# Exploring mutations in a minibinder against Trad_2069

The target was the bacterial UPF0145 protein Trad_2069.

Target sequence: MLGQALKKRETILVTTTPHLEGLRIAAYHGVVSGEAIMGTNIFRDIFAGIRDIVGGRSGAYEKALRKAKAIALREMEEEARRLGANAVISVAIGYENISLRDGSGMLMVCASGTAVTIAY

Starting binder sequence: GKGIKRYRFRDKGRISTMYLWEDEKGNLRVRLENASPETRKKIEKIEKEFNELKDKMKHPEKMSDDELVMVIEMSIAFNQILKNRVESQ

This is the structural model for those sequences.
Amino acid sequence: MLGQALKKRETILVTTTPHLEGLRIAAYHGVVSGEAIMGTNIFRDIFAGIRDIVGGRSGAYEKALRKAKAIALREMEEEARRLGANAVISVAIGYENISLRDGSGMLMVCASGTAVTIAY
Amino acid sequence: GKGIKRYRFRDKGRISTMYLWEDEKGNLRVRLENASPETRKKIEKIEKEFNELKDKMKHPEKMSDDELVMVIEMSIAFNQILKNRVESQ
Repeated sequence: MLGQALKKRETILVTTTPHLEGLRIAAYHGVVSGEAIMGTNIFRDIFAGIRDIVGGRSGAYEKALRKAKAIALREMEEEARRLGANAVISVAIGYENISLRDGSGMLMVCASGTAVTIAY
Repeated sequence: GKGIKRYRFRDKGRISTMYLWEDEKGNLRVRLENASPETRKKIEKIEKEFNELKDKMKHPEKMSDDELVMVIEMSIAFNQILKNRVESQ
């Protein structure tokens, strides 16, 4: 009970919608974002013959992608908290492929939104 | 291989430098200047794991799903450290 109450006061409400039905936005704190980068380009800069690992197995790739998404969202939420927000609205998740000259690529998972203070 | 790579980055309010290269035995080596103990520990783990998997990374179709996840997680950890790169001229 006590542990849940403490965690609840630290929780950032995250939604893709631009409004929260029945709740008033008391302040707008601006754009917040987070990102996580999947890719072995740093290792390929050093070692010849290391290939891009992004393609291939859907299950393992999906698991890693979900972890990257969670990291990006957490970073966005931490930025919102630092700004004094208790919510992030209009959240969008984006995926960016970055093609490198050696034919390899990186995948970046981005989370963005508008940090706000909701009046309860 | 490809010589020594150098990255400068912000680490706990300081500018740190990471040097990466392939040694004569084909292993990844990392040297850190002015890095936090936390970053040193993370890099040591990555260095060890990379060297265990580097030969398999040349043939990713032969890797297990767990090995693929480990490589991707290792790359994410590296990139999160270097997100605060300081551009050099």

All structures and binding effects described here were predicted by computation rather than measured in a laboratory.

## 1. S75G

Carrying S75G, the design was predicted to be a stronger binder than the starting sequence. In the binder's second helix, S75 had hydrogen-bonded to the backbone of target G39 and rested against T40. Glycine only grazed target G39 and F43, while binder K2 gained a contact with target A48. Removing the side chain may have let the helix settle more comfortably against this loop, outweighing the lost bond. This mutant became the parent sequence.

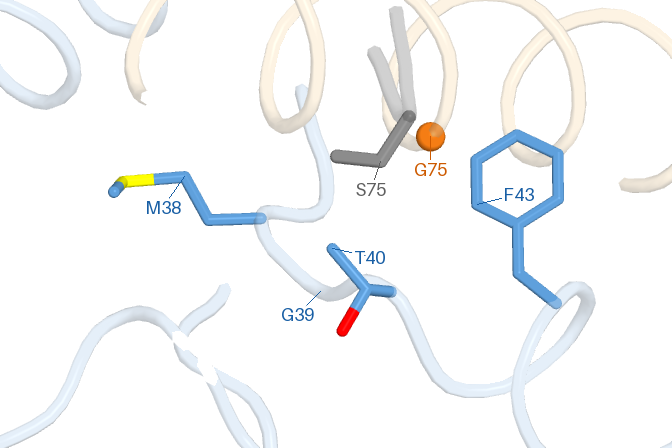
S75G with the old side chain in gray, the new residue in orange, and target M38, G39, T40 and F43 in blue. Each close-up shows one of several predicted models, with close polar atoms joined by dashes; the text follows the consensus of the predictions, so the two can differ.

## 2. V69L

V69L, compared with the parent sequence, was predicted to preserve affinity. Valine, in the second helix, had touched target A60, K63 and K67, whereas leucine met K63 and A64. Binder D65 also lost its contact with target A60, and binder D66 its salt bridge to target K63. The longer side chain apparently rearranged the packing without net benefit, and it was not kept.

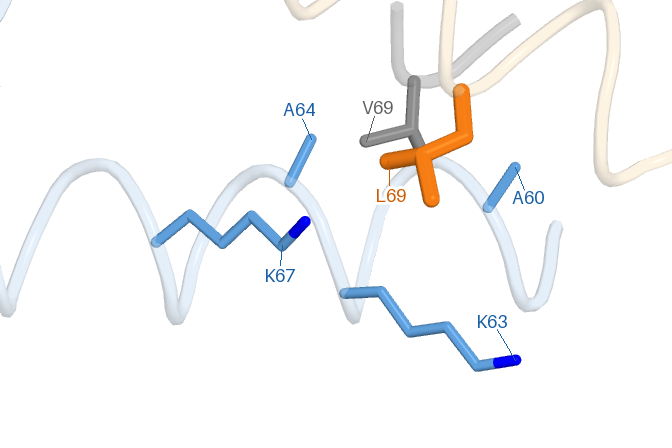
V69L beside target A60, K63, A64 and K67.

## 3. I76K

The I76K mutant was expected to bind far less tightly than the parent sequence. In the second helix, I76 had nestled against target M38 and A68. The mutant could not be placed reliably on the target, so its contacts were unknown. A likely cause was the cost of burying a charge in a nonpolar patch, and I76 stayed.

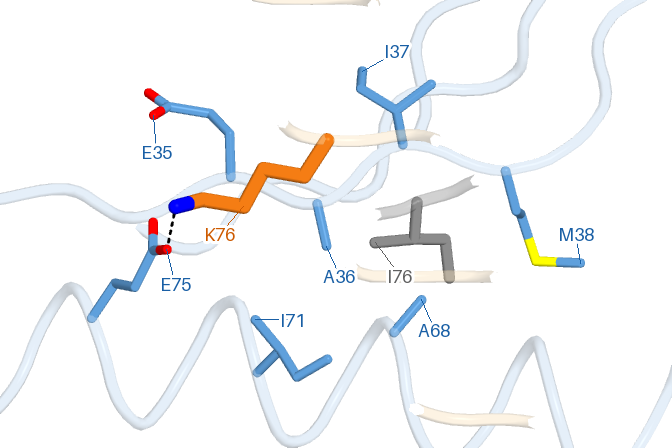
I76K with nearby target residues, including I37, M38, A68 and I71.

## 4. V69W

When V69W was introduced, the modelled complex was far weaker than that of the parent sequence. Valine had lain along the target helix bearing A60, K63 and K67, but tryptophan yielded no trustworthy binding arrangement. Since leucine had been tolerated, the bulky, rigid ring probably exceeded the room between the helices. The mutation was discarded.

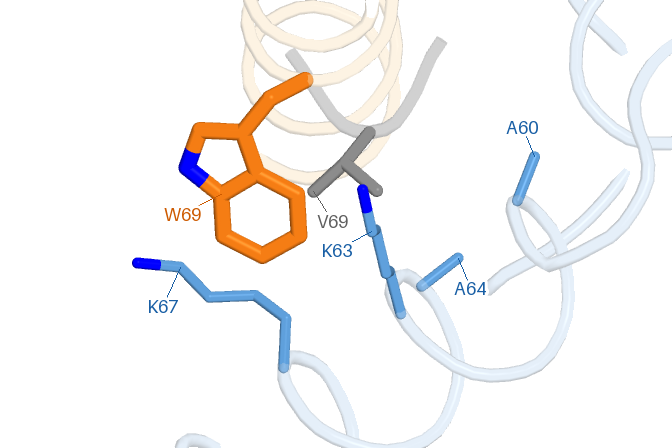
V69W alongside target A60, K63, A64 and K67.

## 5. M57L

With M57L, the design was predicted to be a stronger binder than the parent sequence. This first-helix position exchanged a contact with target I50 for one with I53, and binder V71 gained a contact with target F43. Leucine is branched and less flexible than methionine, which may have suited this hydrophobic stretch of the target. M57L joined S75G in the parent sequence.

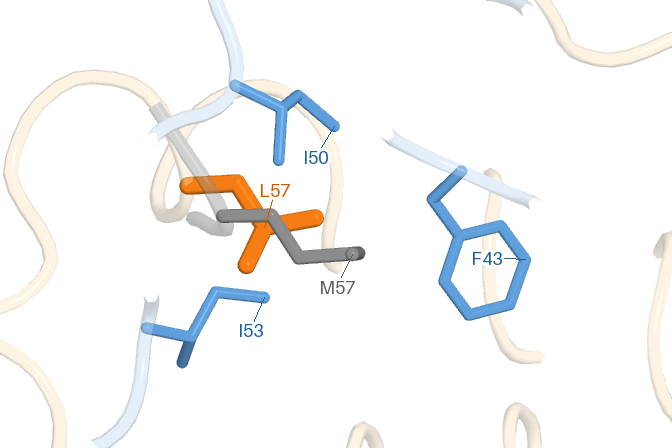
M57L near target F43, I50 and I53.

## 6. F78M

F78M was predicted to preserve the affinity of the parent sequence. Phenylalanine, in the second helix, had covered target I42 and F43, while methionine reached only I42. Binder V71 also lost target F43, but binder I46 picked it up, and binder L82 met target I42. These shifts seemed to cancel out, and F78 was retained.

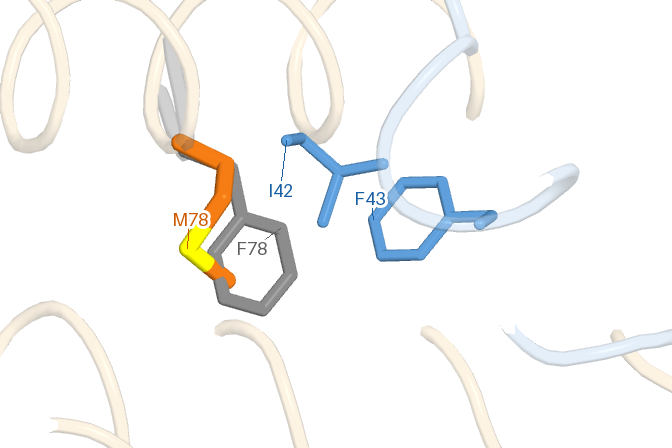
F78M next to target I42 and F43.

## 7. K45E

The K45E mutant was expected to bind about as well as the parent sequence. Neither lysine nor glutamate at this first-helix position made a lasting contact with the target, which probably explained why even a charge reversal mattered so little. It was not carried forward.

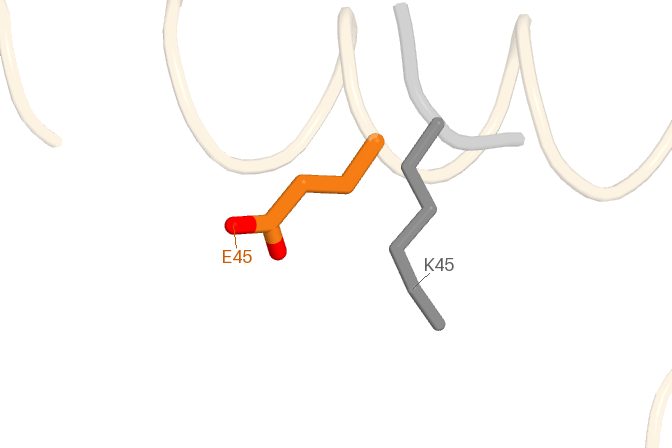
K45E, with no target residue close enough to be drawn.

## 8. E73Q/I76L/R85K

When E73Q/I76L/R85K was introduced, the predicted complex was weaker than that of the parent sequence. In the second helix, Q73 still leaned on target K67 but lost the salt bridge that glutamate had made. L76 touched target A36, I37, M38, A68 and I71, where isoleucine had touched only M38. In a binder loop, R85K removed a close approach to the like-charged target R101. Binder P60 also lost its backbone hydrogen bond to target R57.

The missing polar bonds may have outweighed the broader packing, but no single mutation could be blamed. All three were dropped.

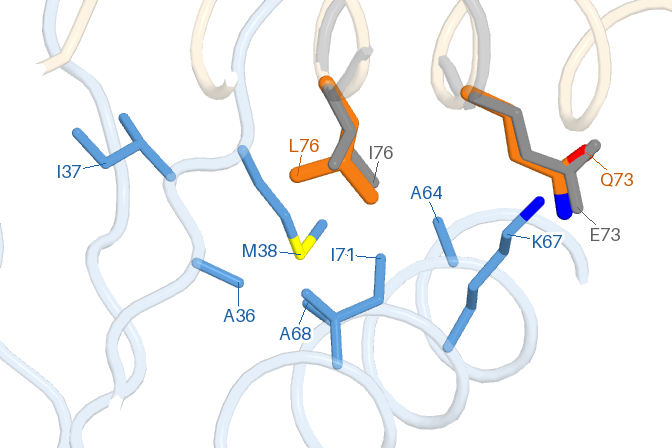
I76L and E73Q with target residues including M38, K67, A68 and I71.

## 9. E22D

Carrying E22D, the design was predicted to be a far weaker binder than the parent sequence. E22, on the second strand, had lain against target F47. The shorter aspartate made no stable contact, and the binder shifted on the target. Binder K2 lost its hydrogen bond to the backbone of target R44 and its contacts with target I46 and A48.

New contacts from binder L57, E61 and L68 to target I46, R57 and I50, respectively, did not compensate. With charge unchanged, side-chain reach was the likely issue, and E22 stayed.

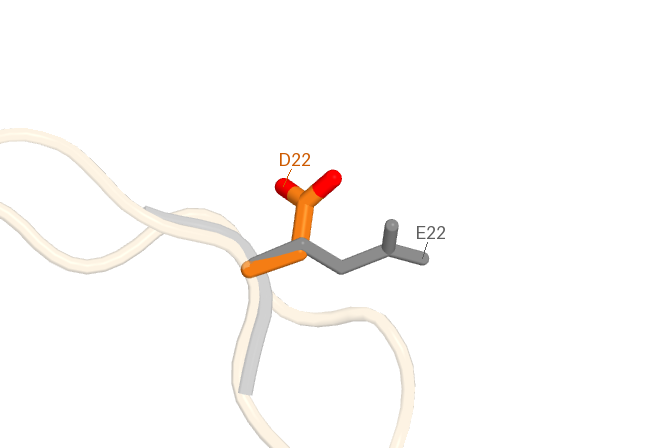
E22D with the old binder laid onto the new pose and no target residue close enough to be drawn.

## 10. K58Y

K58Y, compared with the parent sequence, was predicted to leave affinity about the same. Lysine, in the first helix, had only brushed target G49 and R51. Tyrosine hydrogen-bonded to the backbone of target A48 and lay against G49 and I50. These added contacts did not explain the unchanged outcome, and the mutation was not kept.

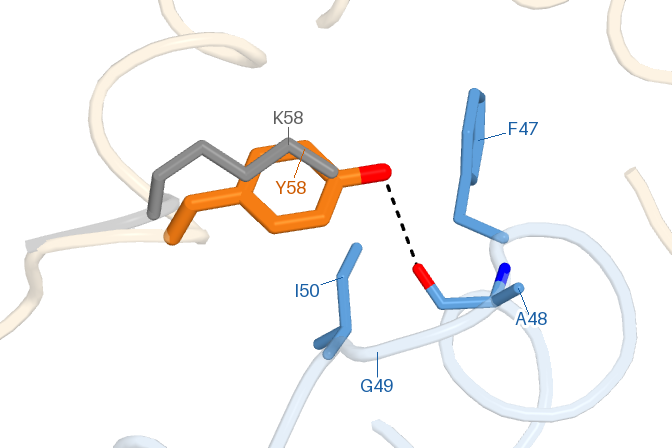
K58Y beside target F47, A48, G49 and I50.

## 11. I72H

The I72H mutant was expected to bind more tightly than the parent sequence. Isoleucine, in the second helix, had contacted target V54 and A64; histidine kept A64 and met Y61 instead of V54. A favorable pairing of aromatic rings may have outweighed the contacts lost between binder Y7, L57 and P60 and target I42, I53 and R57, respectively. The parent sequence now carried S75G/M57L/I72H.

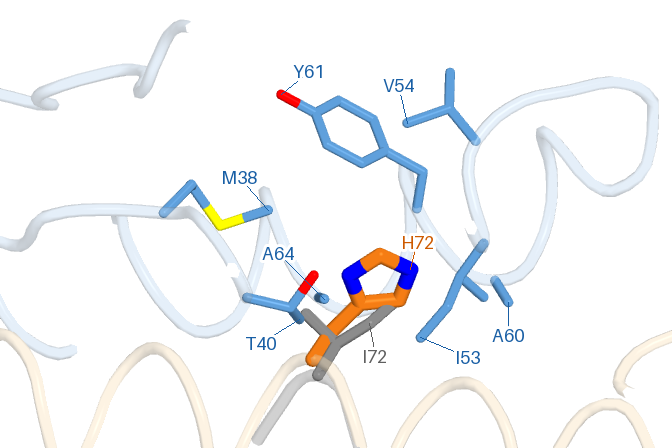
I72H among target residues including V54, A60, Y61 and A64.

## 12. E22M/H59Q/N79V

When E22M/H59Q/N79V was introduced, the computed complex was far weaker than that of the parent sequence. Binder M22 preserved the contact with target F47, and loop residue Q59 gave up only a glancing touch on target R51. In the second helix, N79 had hydrogen-bonded to the backbone of target I37 and G39 and touched M106. Valine, whose side chain cannot form such bonds, simply rested against target I37 and I42. Binder K2 also lost its hold on target R44 and I46.

Losing the asparagine's bonds was a plausible cause, though N79V was never tested alone. The mutant was discarded.

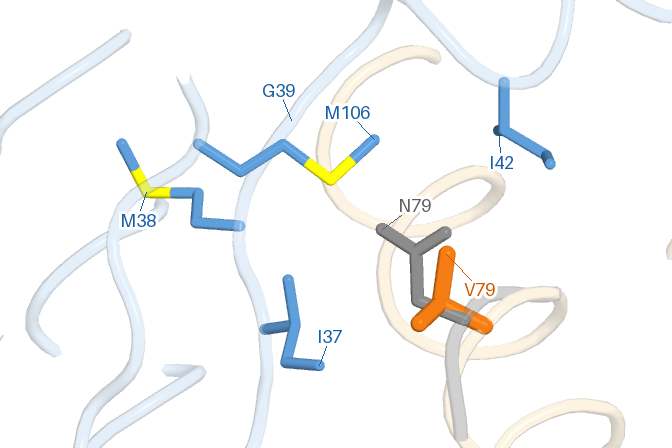
N79V with target I37, M38, G39, I42 and M106.

## 13. S88E

Carrying S88E, the design was predicted to bind no differently from the parent sequence. This loop position near the binder's C-terminus had no persistent target contact as either residue. A hydrogen bond between the backbones of binder K2 and target I46 disappeared, apparently at little cost. S88 was retained.

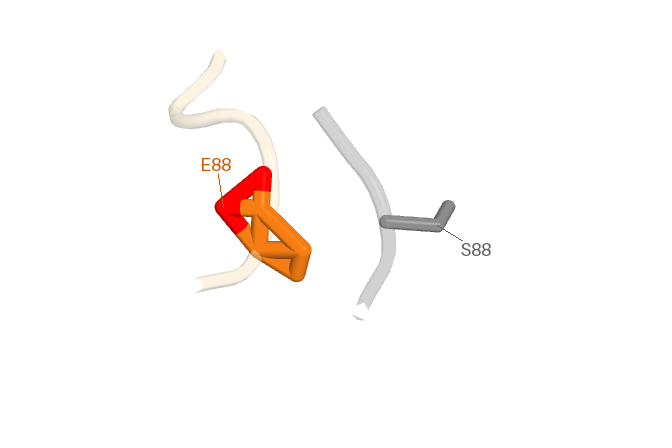
S88E, with no target residue near enough to be shown.

## 14. Q80S

Q80S, compared with the parent sequence, was predicted to reduce affinity. From the second helix, Q80 had hydrogen-bonded to target E75 and to the backbone of target E35 and I37, while resting on A36. Serine maintained none of these contacts. Although also polar, it was probably too short to span the gap, and Q80 stayed.

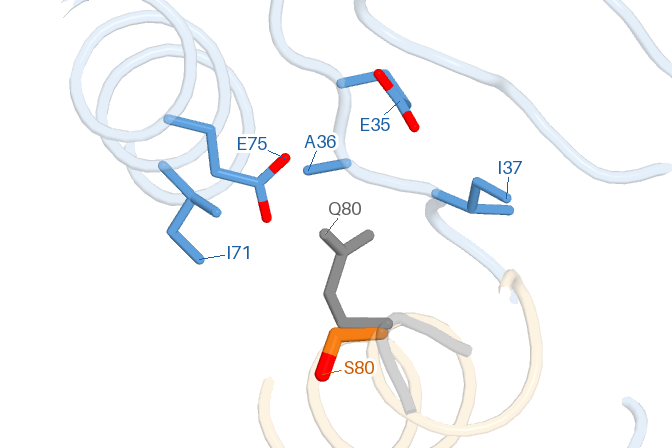
Q80S near target E35, A36, I37, I71 and E75.

## 15. I4E

The I4E mutant was expected to bind as well as the parent sequence. In this loop near the binder's N-terminus, neither isoleucine nor glutamate engaged the target consistently, so the new charge presumably had little to disturb. The mutation was not adopted.

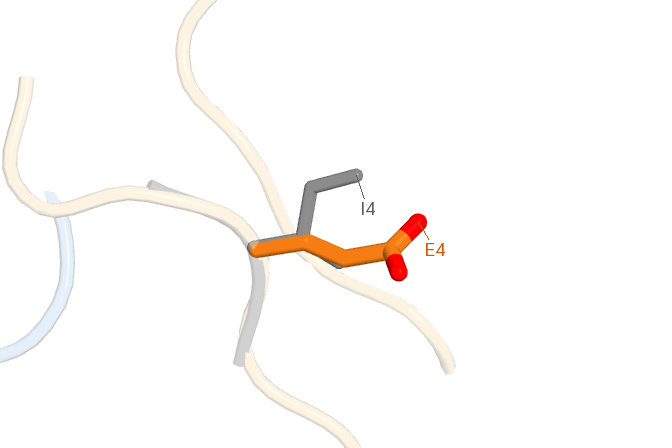
I4E, with no target residue close enough to appear.

## 16. M63V/L68T/K83M

When M63V/L68T/K83M was introduced, the modelled complex was weaker than that of the parent sequence. Binder loop residue 63 kept its backbone hydrogen bond to target R57, and T68, in the second helix, touched target R57 and A60 as leucine had. Farther along that helix, K83 had formed salt bridges with target E35 and E75 and a hydrogen bond to the E35 backbone. Methionine replaced these with a nonpolar contact to target I37, while binder H72 gained one with target V54.

Removing a positive charge from an acidic patch was a likely cost, although the mutations were not separated. None was kept.

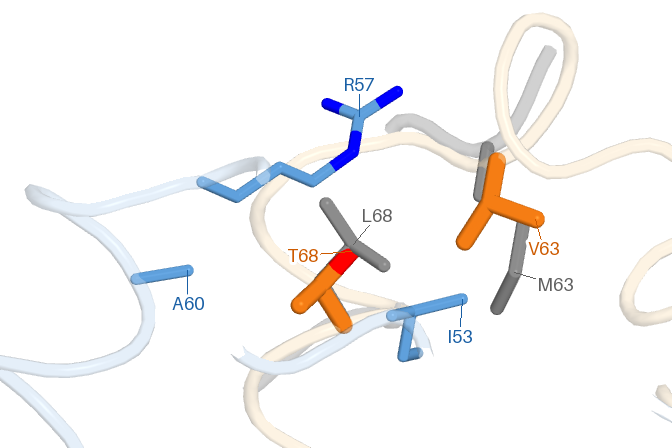
L68T and M63V beside target I53, R57 and A60.

## 17. K5H/I46T/V69L

Carrying K5H/I46T/V69L, the design was predicted to be a stronger binder than the parent sequence. On the first strand, K5 had leaned on target D45, whereas histidine hydrogen-bonded to that residue's backbone and touched target I46. Binder L28 also reached target I46, although binder K2 lost its backbone bond there. The binder's own position 46, in the first helix, had no lasting target contact before or after. Binder L69 met target K63, A64 and K67, where valine had met A60 and K63.

V69L alone had been neutral in an earlier parent sequence, which made H5 a plausible contributor. However, neighboring binder residue 72 had since changed, and the gain could be assigned only to the combination. All three mutations were kept.

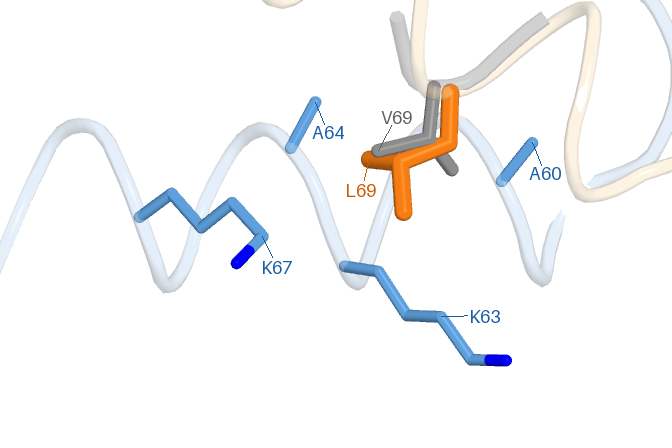
V69L with target A60, K63, A64 and K67.

## What the target wanted from a binder

The best design carried K5H/I46T/M57L/V69L/I72H/S75G. It was predicted to bind far more strongly than the starting sequence, with a confidently modelled interface.

Final binder sequence: GKGIHRYRFRDKGRISTMYLWEDEKGNLRVRLENASPETRKKIEKTEKEFNELKDKLKHPEKMSDDELLMVHEMGIAFNQILKNRVESQ

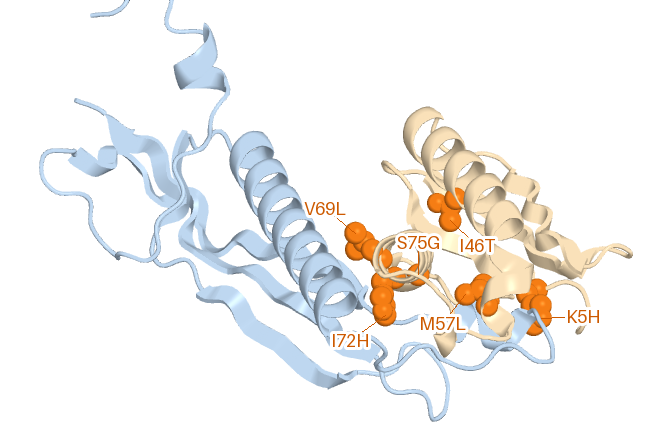
The final complex, with the target in pale blue, the binder in pale orange, and side chains that differ from the start as orange spheres.

The predictions favored a hydrophobic face, formed by binder L20, L28, F50, L57, L68, V71, M74 and F78, over target I42, F43, I46, F47, I50 and I53. Single mutations supported leucine at binder position 57, glycine at 75 beside the target's G39 loop, and histidine at 72 against target Y61. Binder position 76 suited a nonpolar residue facing target M38, while 69 accepted valine or leucine. Binder H5 and T46 were supported only in combination.

Around this core, the predictions favored side chains with sufficient reach and matching polarity: binder E22 against target F47, the amides of binder N79 and Q80 bonding to the target backbone, and binder E73 and K83 pairing with target K67 and E75, respectively. The evidence for binder positions 73, 79 and 83 came from combined mutations and was less certain.

The predictions disfavored lysine at binder position 76, a bulky ring at 69, and shorter side chains at 22 or 80. Charge changes away from the interface brought no predicted gain, and extra contacts alone did not guarantee one.